Changing a minibinder against an OmpR/PhoB-type domain-containing protein

The target is an OmpR/PhoB-type domain-containing protein from Actinomycetes.

Target sequence: MEIRILGPLVLAHAGQTATPTAPKPRSVLGLLLLNADQTVPVSALIQDLWGASPPVSALTTLQTYVLQIRKCFAGLLDVPVAEVAKRVLVTVPGGYVLRVAPDEFDLRLFEQLASAGRRALAAGENVDAAALLVRACALWRGPALADVRAGTVAEPRLKALEQTRLTTVEQCIEARMRLGHHQDVLAELTLLIAEHGLNENLCAQLMVALHRSGQRREALAVFHRLRTSMVEELGLEPSKRLHLLQQAVLADDPALEVAPRDDGLTQLLDHLALQRPRTR

Starting binder: SELIESIEEIKELIKEAAENSKKPKYYEELYKEAEALKEKVKNGRYYSFAELIREFIPIIITFIIYLSAD

Structure prediction before any mutation:
Amino acid sequence: MEIRILGPLVLAHAGQTATPTAPKPRSVLGLLLLNADQTVPVSALIQDLWGASPPVSALTTLQTYVLQIRKCFAGLLDVPVAEVAKRVLVTVPGGYVLRVAPDEFDLRLFEQLASAGRRALAAGENVDAAALLVRACALWRGPALADVRAGTVAEPRLKALEQTRLTTVEQCIEARMRLGHHQDVLAELTLLIAEHGLNENLCAQLMVALHRSGQRREALAVFHRLRTSMVEELGLEPSKRLHLLQQAVLADDPALEVAPRDDGLTQLLDHLALQRPRTR
Amino acid sequence: SELIESIEEIKELIKEAAENSKKPKYYEELYKEAEALKEKVKNGRYYSFAELIREFIPIIITFIIYLSAD
């Protein structure tokens, strides 16, 4: 059984797929999966489906959606619906629990790989970090639950998950840059900057990667585009730390080169800050 | 198929790298992942070709990461 939500919603088993096709049963399944192995209250499901204006029939309609979801699981697993109701999508006091095996659910695998990769990165185990974080990032097929209508209960969970995705991608690039793989990440960083054009950390990563790849002019152009966008959209200048990085690129500062024990972007930026002459 | 042939080619390269490596366990784990993907392709246990490619690319990138560390 495979359950995937890091992109369009998929339930798959033995090369077969099945999910509810209608929007509201899919929204129910999405919220249950976002809270897998936890009780989801009936009130939360009703709020997510209809907001402040539920129909009089909301409870019986929800029960119908739960039955449709149970039938999808039963058909895929080739078991009676009663078995699904007992062991997979269970009615409990006050709500429902969807039980998933961690090795069958892309969200759980992503959480495990991202957490392990982050720990390896913090420990300076950059080969392990890069390998784990590449696998974590590769689980994503698009925006989380991309083909599901998220309600007010699901939306904050999806926003937090998408932020975790971005942090994981940044950590993946960091690990690969610590290994000296600057050319390999350039195309990926360029695409990420196009999507996240105001992200100073991604800009800093791309500037360092370009400089280490012998593309100093391109590194300066990246900074200029970020600055222009920040001024136009936010009315803000880039941080002092990013300005110091731009100055280091202009000066061809030796600190920008890969060191044998590179501790990453944060250490580089801290180092550049300490090198500035005291004005007093 | 061309995908099966590509997977076999990578498996052979991984095996050769393991024989010359200071850390053969990295390559042995990666070889197992490539073999599992090949079996998935052979048995038709997938729901789209794009999913197979999405599983294959991380294997290639991880192999390159391990090679660079040797």

Every structure and outcome here is a computer prediction, with nothing measured in a lab.

1. Does changing the binder's P to A at position 58, T to M at 62 and I to H at 65 improve predicted affinity? No, it is far poorer, so the starting design remains the parent, the best so far. The original residues lie along binder helix 3: P58 against target A138, T62 near target A131 and V134, and I65 against target A130. The mutant cannot be placed reliably, and no single change can be blamed.

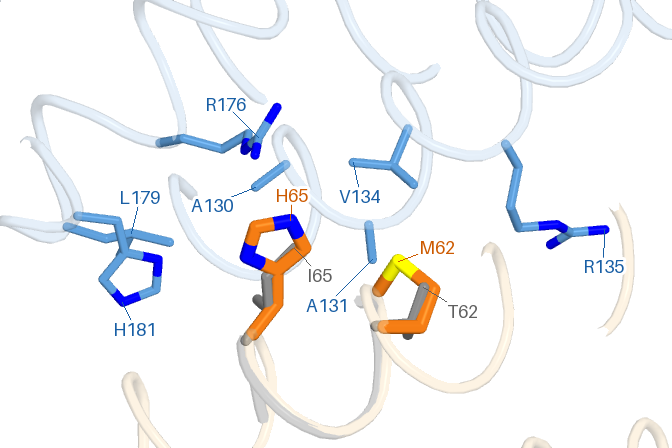
I to H at 65 and T to M at 62, overlaid on the parent's pose, with old side chains gray, new ones orange and target residues, including A130, A131 and V134, blue. Here and below, any dashes link polar atoms that lie close in one sampled model; the text counts only contacts that most of the models share.

2. Is the mutant with R to K at position 45, E to Q at 55 and I to S at 65 an improvement? No, a large regression is predicted, with no dependable binding position. In the parent, R45 has no lasting contact and E55 forms a salt bridge with target R4. Small, polar serine may cover target A130 poorly, though its effect is not isolated.

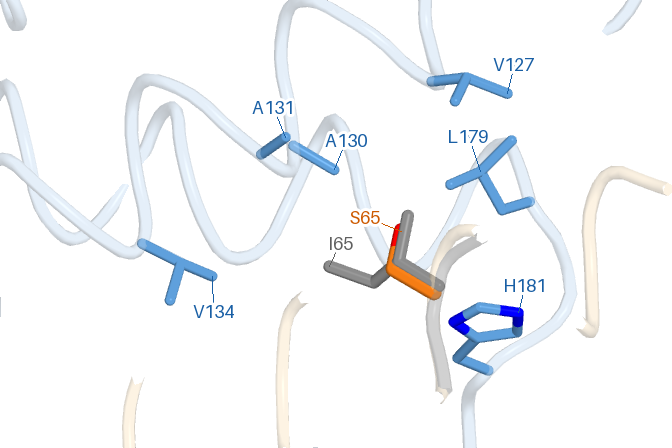
I to S at 65, overlaid on the parent's pose near target V127, A130 and H181.

3. What consequence do G to E at position 44, R to K at 54 and I to V at 61 have? Predicted binding becomes weaker. Binder position 44 still grazes target G15 and position 61 still meets target V134, but K54 only brushes target R141, where arginine lay closely. The binder also shifts, its Y47 trading a hydrogen bond with target R4 for one with target E2, so the cause may be spread out.

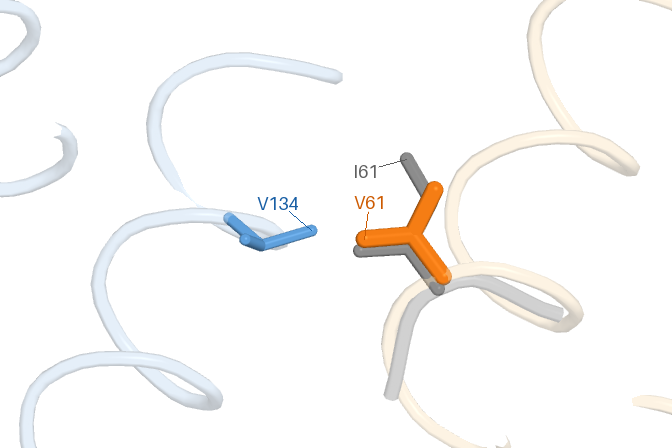
I to V at 61, beside target V134.

4. Does the mutant with Y to H at position 66 gain or lose affinity? It loses a great deal of predicted affinity and has no reliable placement. The parent's tyrosine rests against target V127 and A131, and the smaller, more polar histidine probably covers this nonpolar patch poorly.

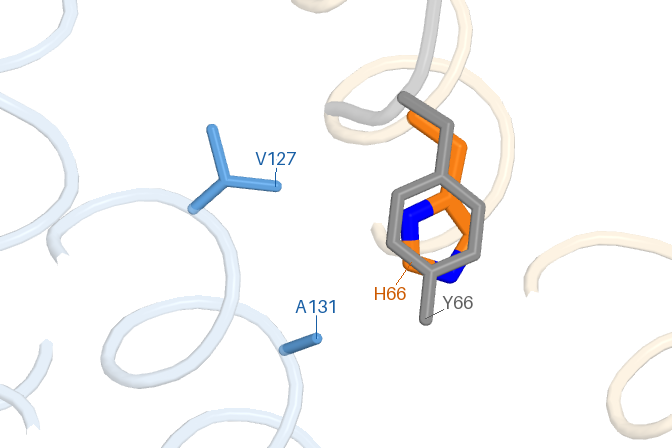
Y to H at 66, beside target V127 and A131.

5. Do V to L at position 41, E to D at 51 and T to I at 62 give better affinity than the parent has? Yes, far better predicted affinity, and this mutant becomes the parent. Binder I62 fits against target A131, V134 and R135, where threonine made at most glancing contact. Binder L41 has no lasting contact, and D51 only skims target R141. Salt bridges to target E2 and R4 disappear, so the new hydrophobic contact is a plausible, unproven source of the gain.

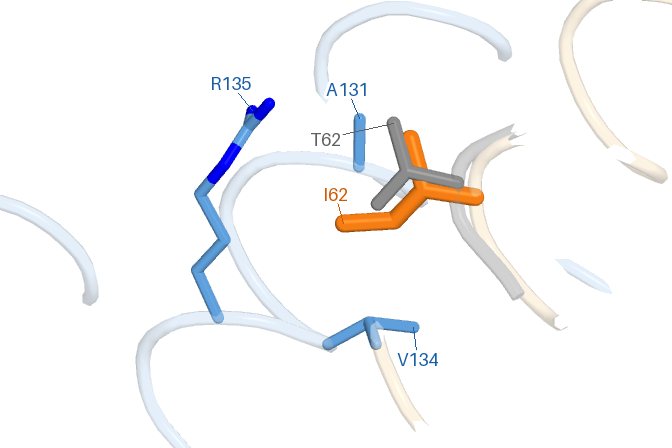
T to I at 62, beside target A131, V134 and R135.

6. Is the mutant with R to W at position 54, I to V at 61 and S to L at 68 an improvement? No, modelled binding regresses sharply, and the binder's placement is uncertain. Leucine cannot keep serine's side-chain hydrogen bond to target H181, while the other changes alter residues that lay against target R141 and V134. Any of them could contribute.

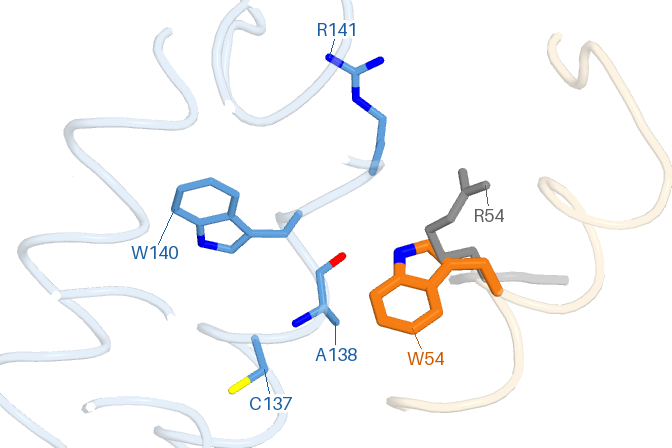
R to W at 54, overlaid on the parent's pose near target A138, W140 and R141.

7. What does Y to D at position 47 do to binding? Predicted binding becomes stronger, and the change is kept. In the parent, this loop tyrosine only grazes target E2. Aspartate forms a salt bridge with target R4, suggesting that a negative charge serves better here than a loosely engaged ring.

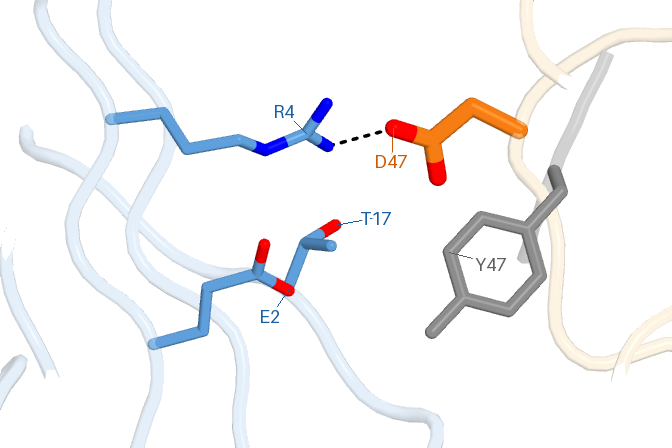
Y to D at 47, beside target E2, R4 and T17.

8. Is affinity gained or lost with D to E at position 51, R to I at 54 and I to L at 65? Much predicted affinity is lost. Binder E51 gains a salt bridge with target R4, but I54 loses contact with target R141. Binder L65 keeps target A130 while giving up V127 and H181. These losses probably outweigh the new bridge.

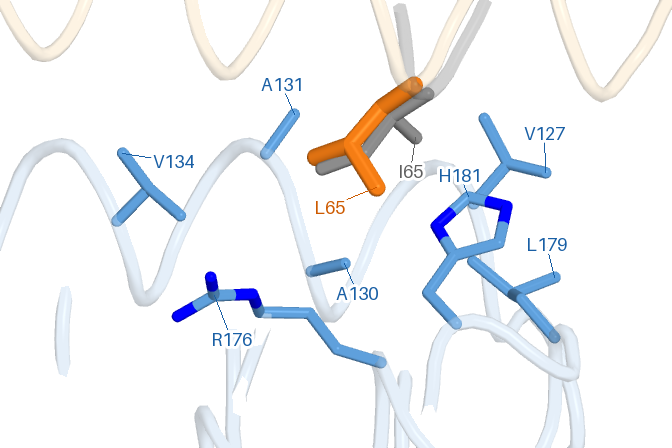
I to L at 65, with target residues including V127, A130 and H181.

9. Does Y to R at position 66 give better affinity? No, predicted affinity is far poorer. The ring's contact with target V127 and A131 is gone, and arginine brings a positive charge near target R135. Binder Y26 also loses its hydrogen bond to target D128. Lost nonpolar contact and repulsion probably both contribute.

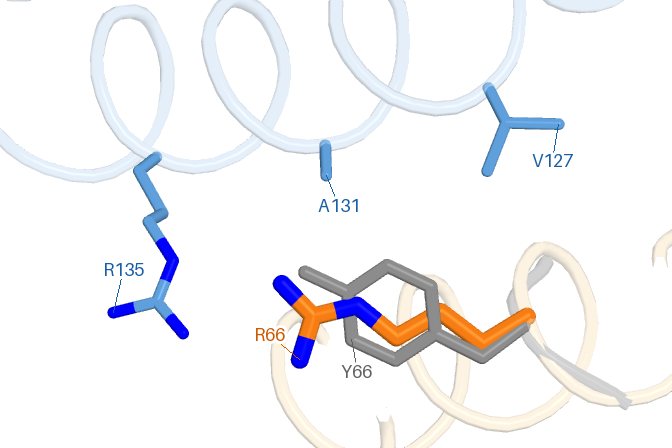
Y to R at 66, beside target V127, A131 and R135.

10. Do E to D at position 29, D to E at 47 and I to R at 65 amount to an improvement? No, a large regression is computed, with no trustworthy arrangement of the complex. The first two changes preserve negative charge where the parent approaches target R135 and R4. The likelier culprit is the long, charged arginine, replacing an isoleucine seated against target V127, A130 and H181.

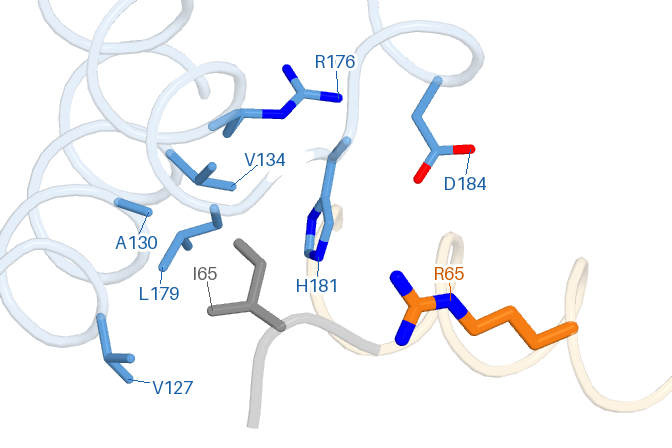
I to R at 65, overlaid on the parent's pose near target V127, A130 and H181.

11. How do D to F at position 47, I to E at 62 and S to T at 68 affect binding? Predicted binding becomes much weaker, and the mutant cannot be positioned reliably. Phenylalanine cannot form the salt bridge to target R4, glutamate brings charge to the site facing target A131 and V134, and threonine adds bulk near target H181. Their effects cannot be separated.

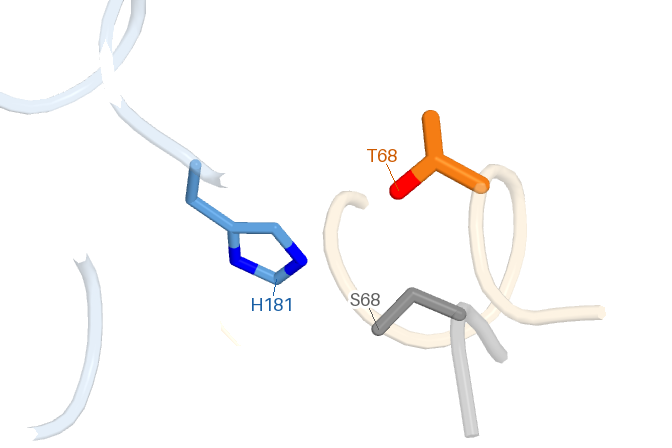
S to T at 68, overlaid on the parent's pose beside target H181.

12. Does the mutant with E to Q at position 55 gain or lose affinity? Neither; predicted affinity is about unchanged, and the parent stays. Binder E55 has already lost its bridge to target R4 in mutant 5, and glutamine makes no lasting contact either. Binder R54 gains a hydrogen bond to the backbone of target A138, but also comes near the like charge of target R141.

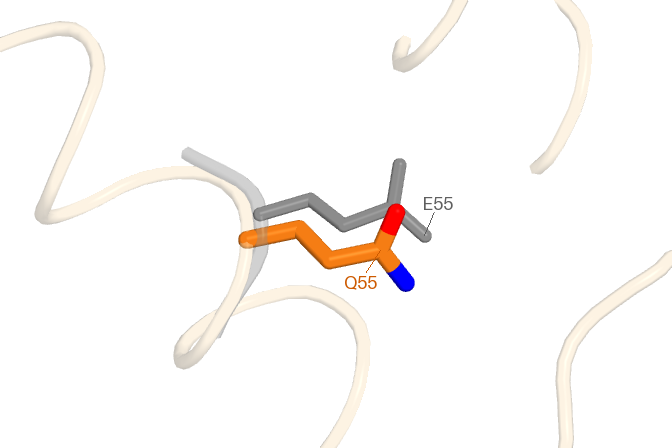
E to Q at 55, with no target residue close enough to draw.

13. Do E to Q at position 55, P to A at 58 and L to A at 67 give better affinity? Yes, predicted affinity is better, and all three carry forward. Binder Q55 and A67 have no lasting target contact, and A58 meets target A138 more lightly than proline did. Elsewhere, binder D47 gains a salt bridge with target R141, D51 leans against that arginine and E33 settles against target R135, although I65 leaves target H181. Alanine suits a helix better than proline and may help indirectly, but that change is not tested alone.

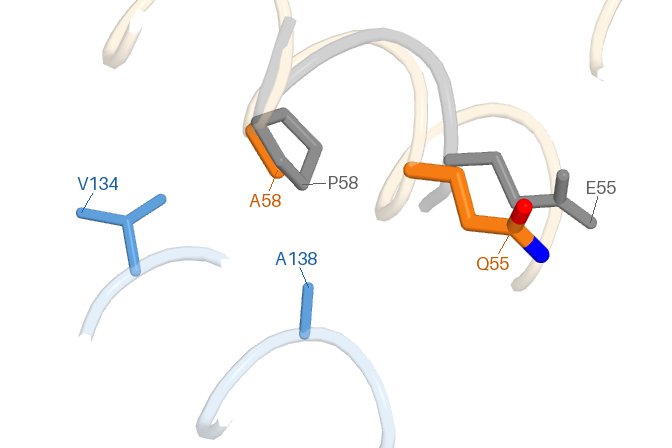
P to A at 58 and E to Q at 55, with target V134 and A138.

14. Is the mutant with L to N at position 30, I to M at 64 and Y to Q at 66 an improvement? No, a regression is predicted. Binder positions 30 and 64 lose only faint contacts. Glutamine merely skims target V127 and A131 and lacks the hydrogen bond that the parent's tyrosine makes to target R135. This may outweigh a new salt bridge between binder E29 and target R135.

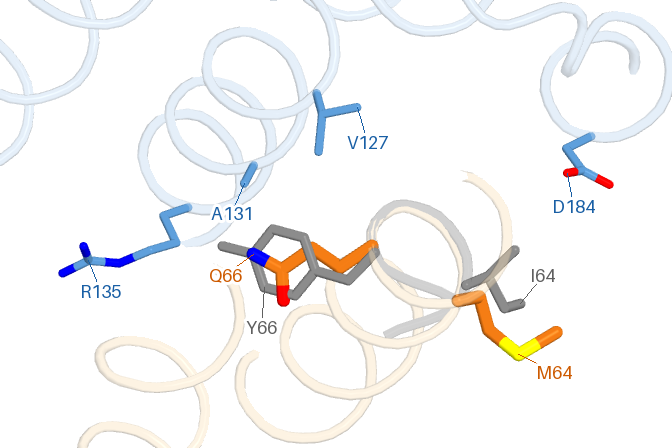
Y to Q at 66 and I to M at 64, with target V127, A131, R135 and D184.

15. What consequence do E to R at position 2, I to L at 10 and E to K at 19 have? Essentially none; modelled binding is about the same, and the parent stays. All three lie in binder helix 1, without lasting target contact before or after, which probably explains the tolerance.

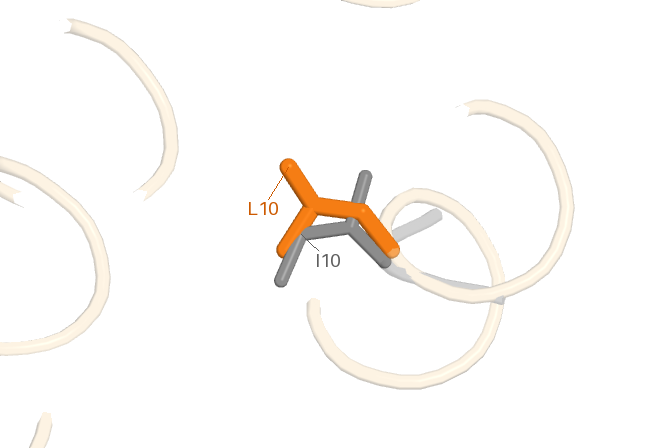
I to L at 10, with no target residue near enough to show.

16. Is affinity gained or lost with D to E at position 47? Neither; predicted affinity is about equal, and aspartate stays. Glutamate keeps the salt bridge to target R4, loses the one to target R141 and reaches target V10, while binder D51 also pairs with target R4. These exchanges appear to balance.

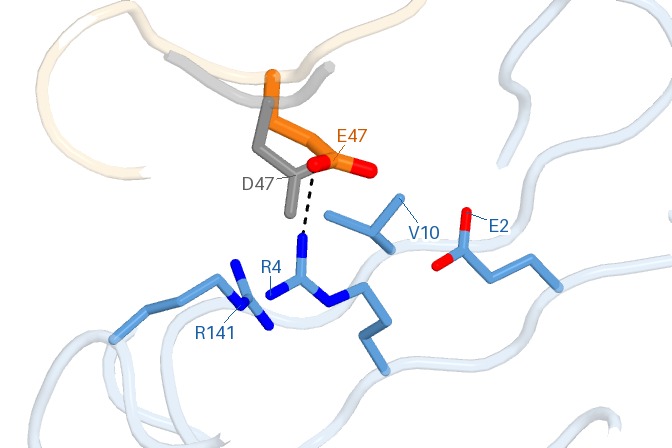
D to E at 47, beside target E2, R4, V10 and R141.

The best design is mutant 13, which also carries the changes from mutants 5 and 7. It is predicted to bind far better than the starting design, with a confidently modelled interface.

Final binder: SELIESIEEIKELIKEAAENSKKPKYYEELYKEAEALKEKLKNGRYDSFADLIRQFIAIIIIFIIYASAD

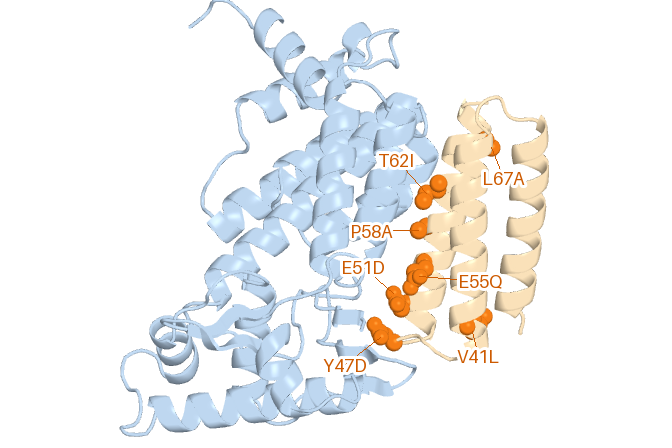
The final complex, with the target pale blue, the binder pale orange and side chains that differ from the start as orange spheres.

What does this target want from a binder? The predictions favor a hydrophobic face on helix 3 covering target V127, A130, A131 and V134, with isoleucines at binder positions 61, 62 and 65, tyrosine at 66 and alanine at 69. Single changes support the tyrosine, whereas the isoleucines are judged only from combined changes, and the alanine is never varied.

Around that face, the predictions favor acidic partners for the target's arginines, with aspartate or glutamate at binder position 47 pairing with target R4. The final model also has binder D47 and D51 at target R141, binder E33 bridging to target R135, and hydrogen bonds from binder Y26 to target D128 and from binder S68 to target H181. The predictions argue against histidine, arginine or glutamine at 66, polar or charged side chains at 62 and 65, and giving up nonpolar contact for an extra salt bridge.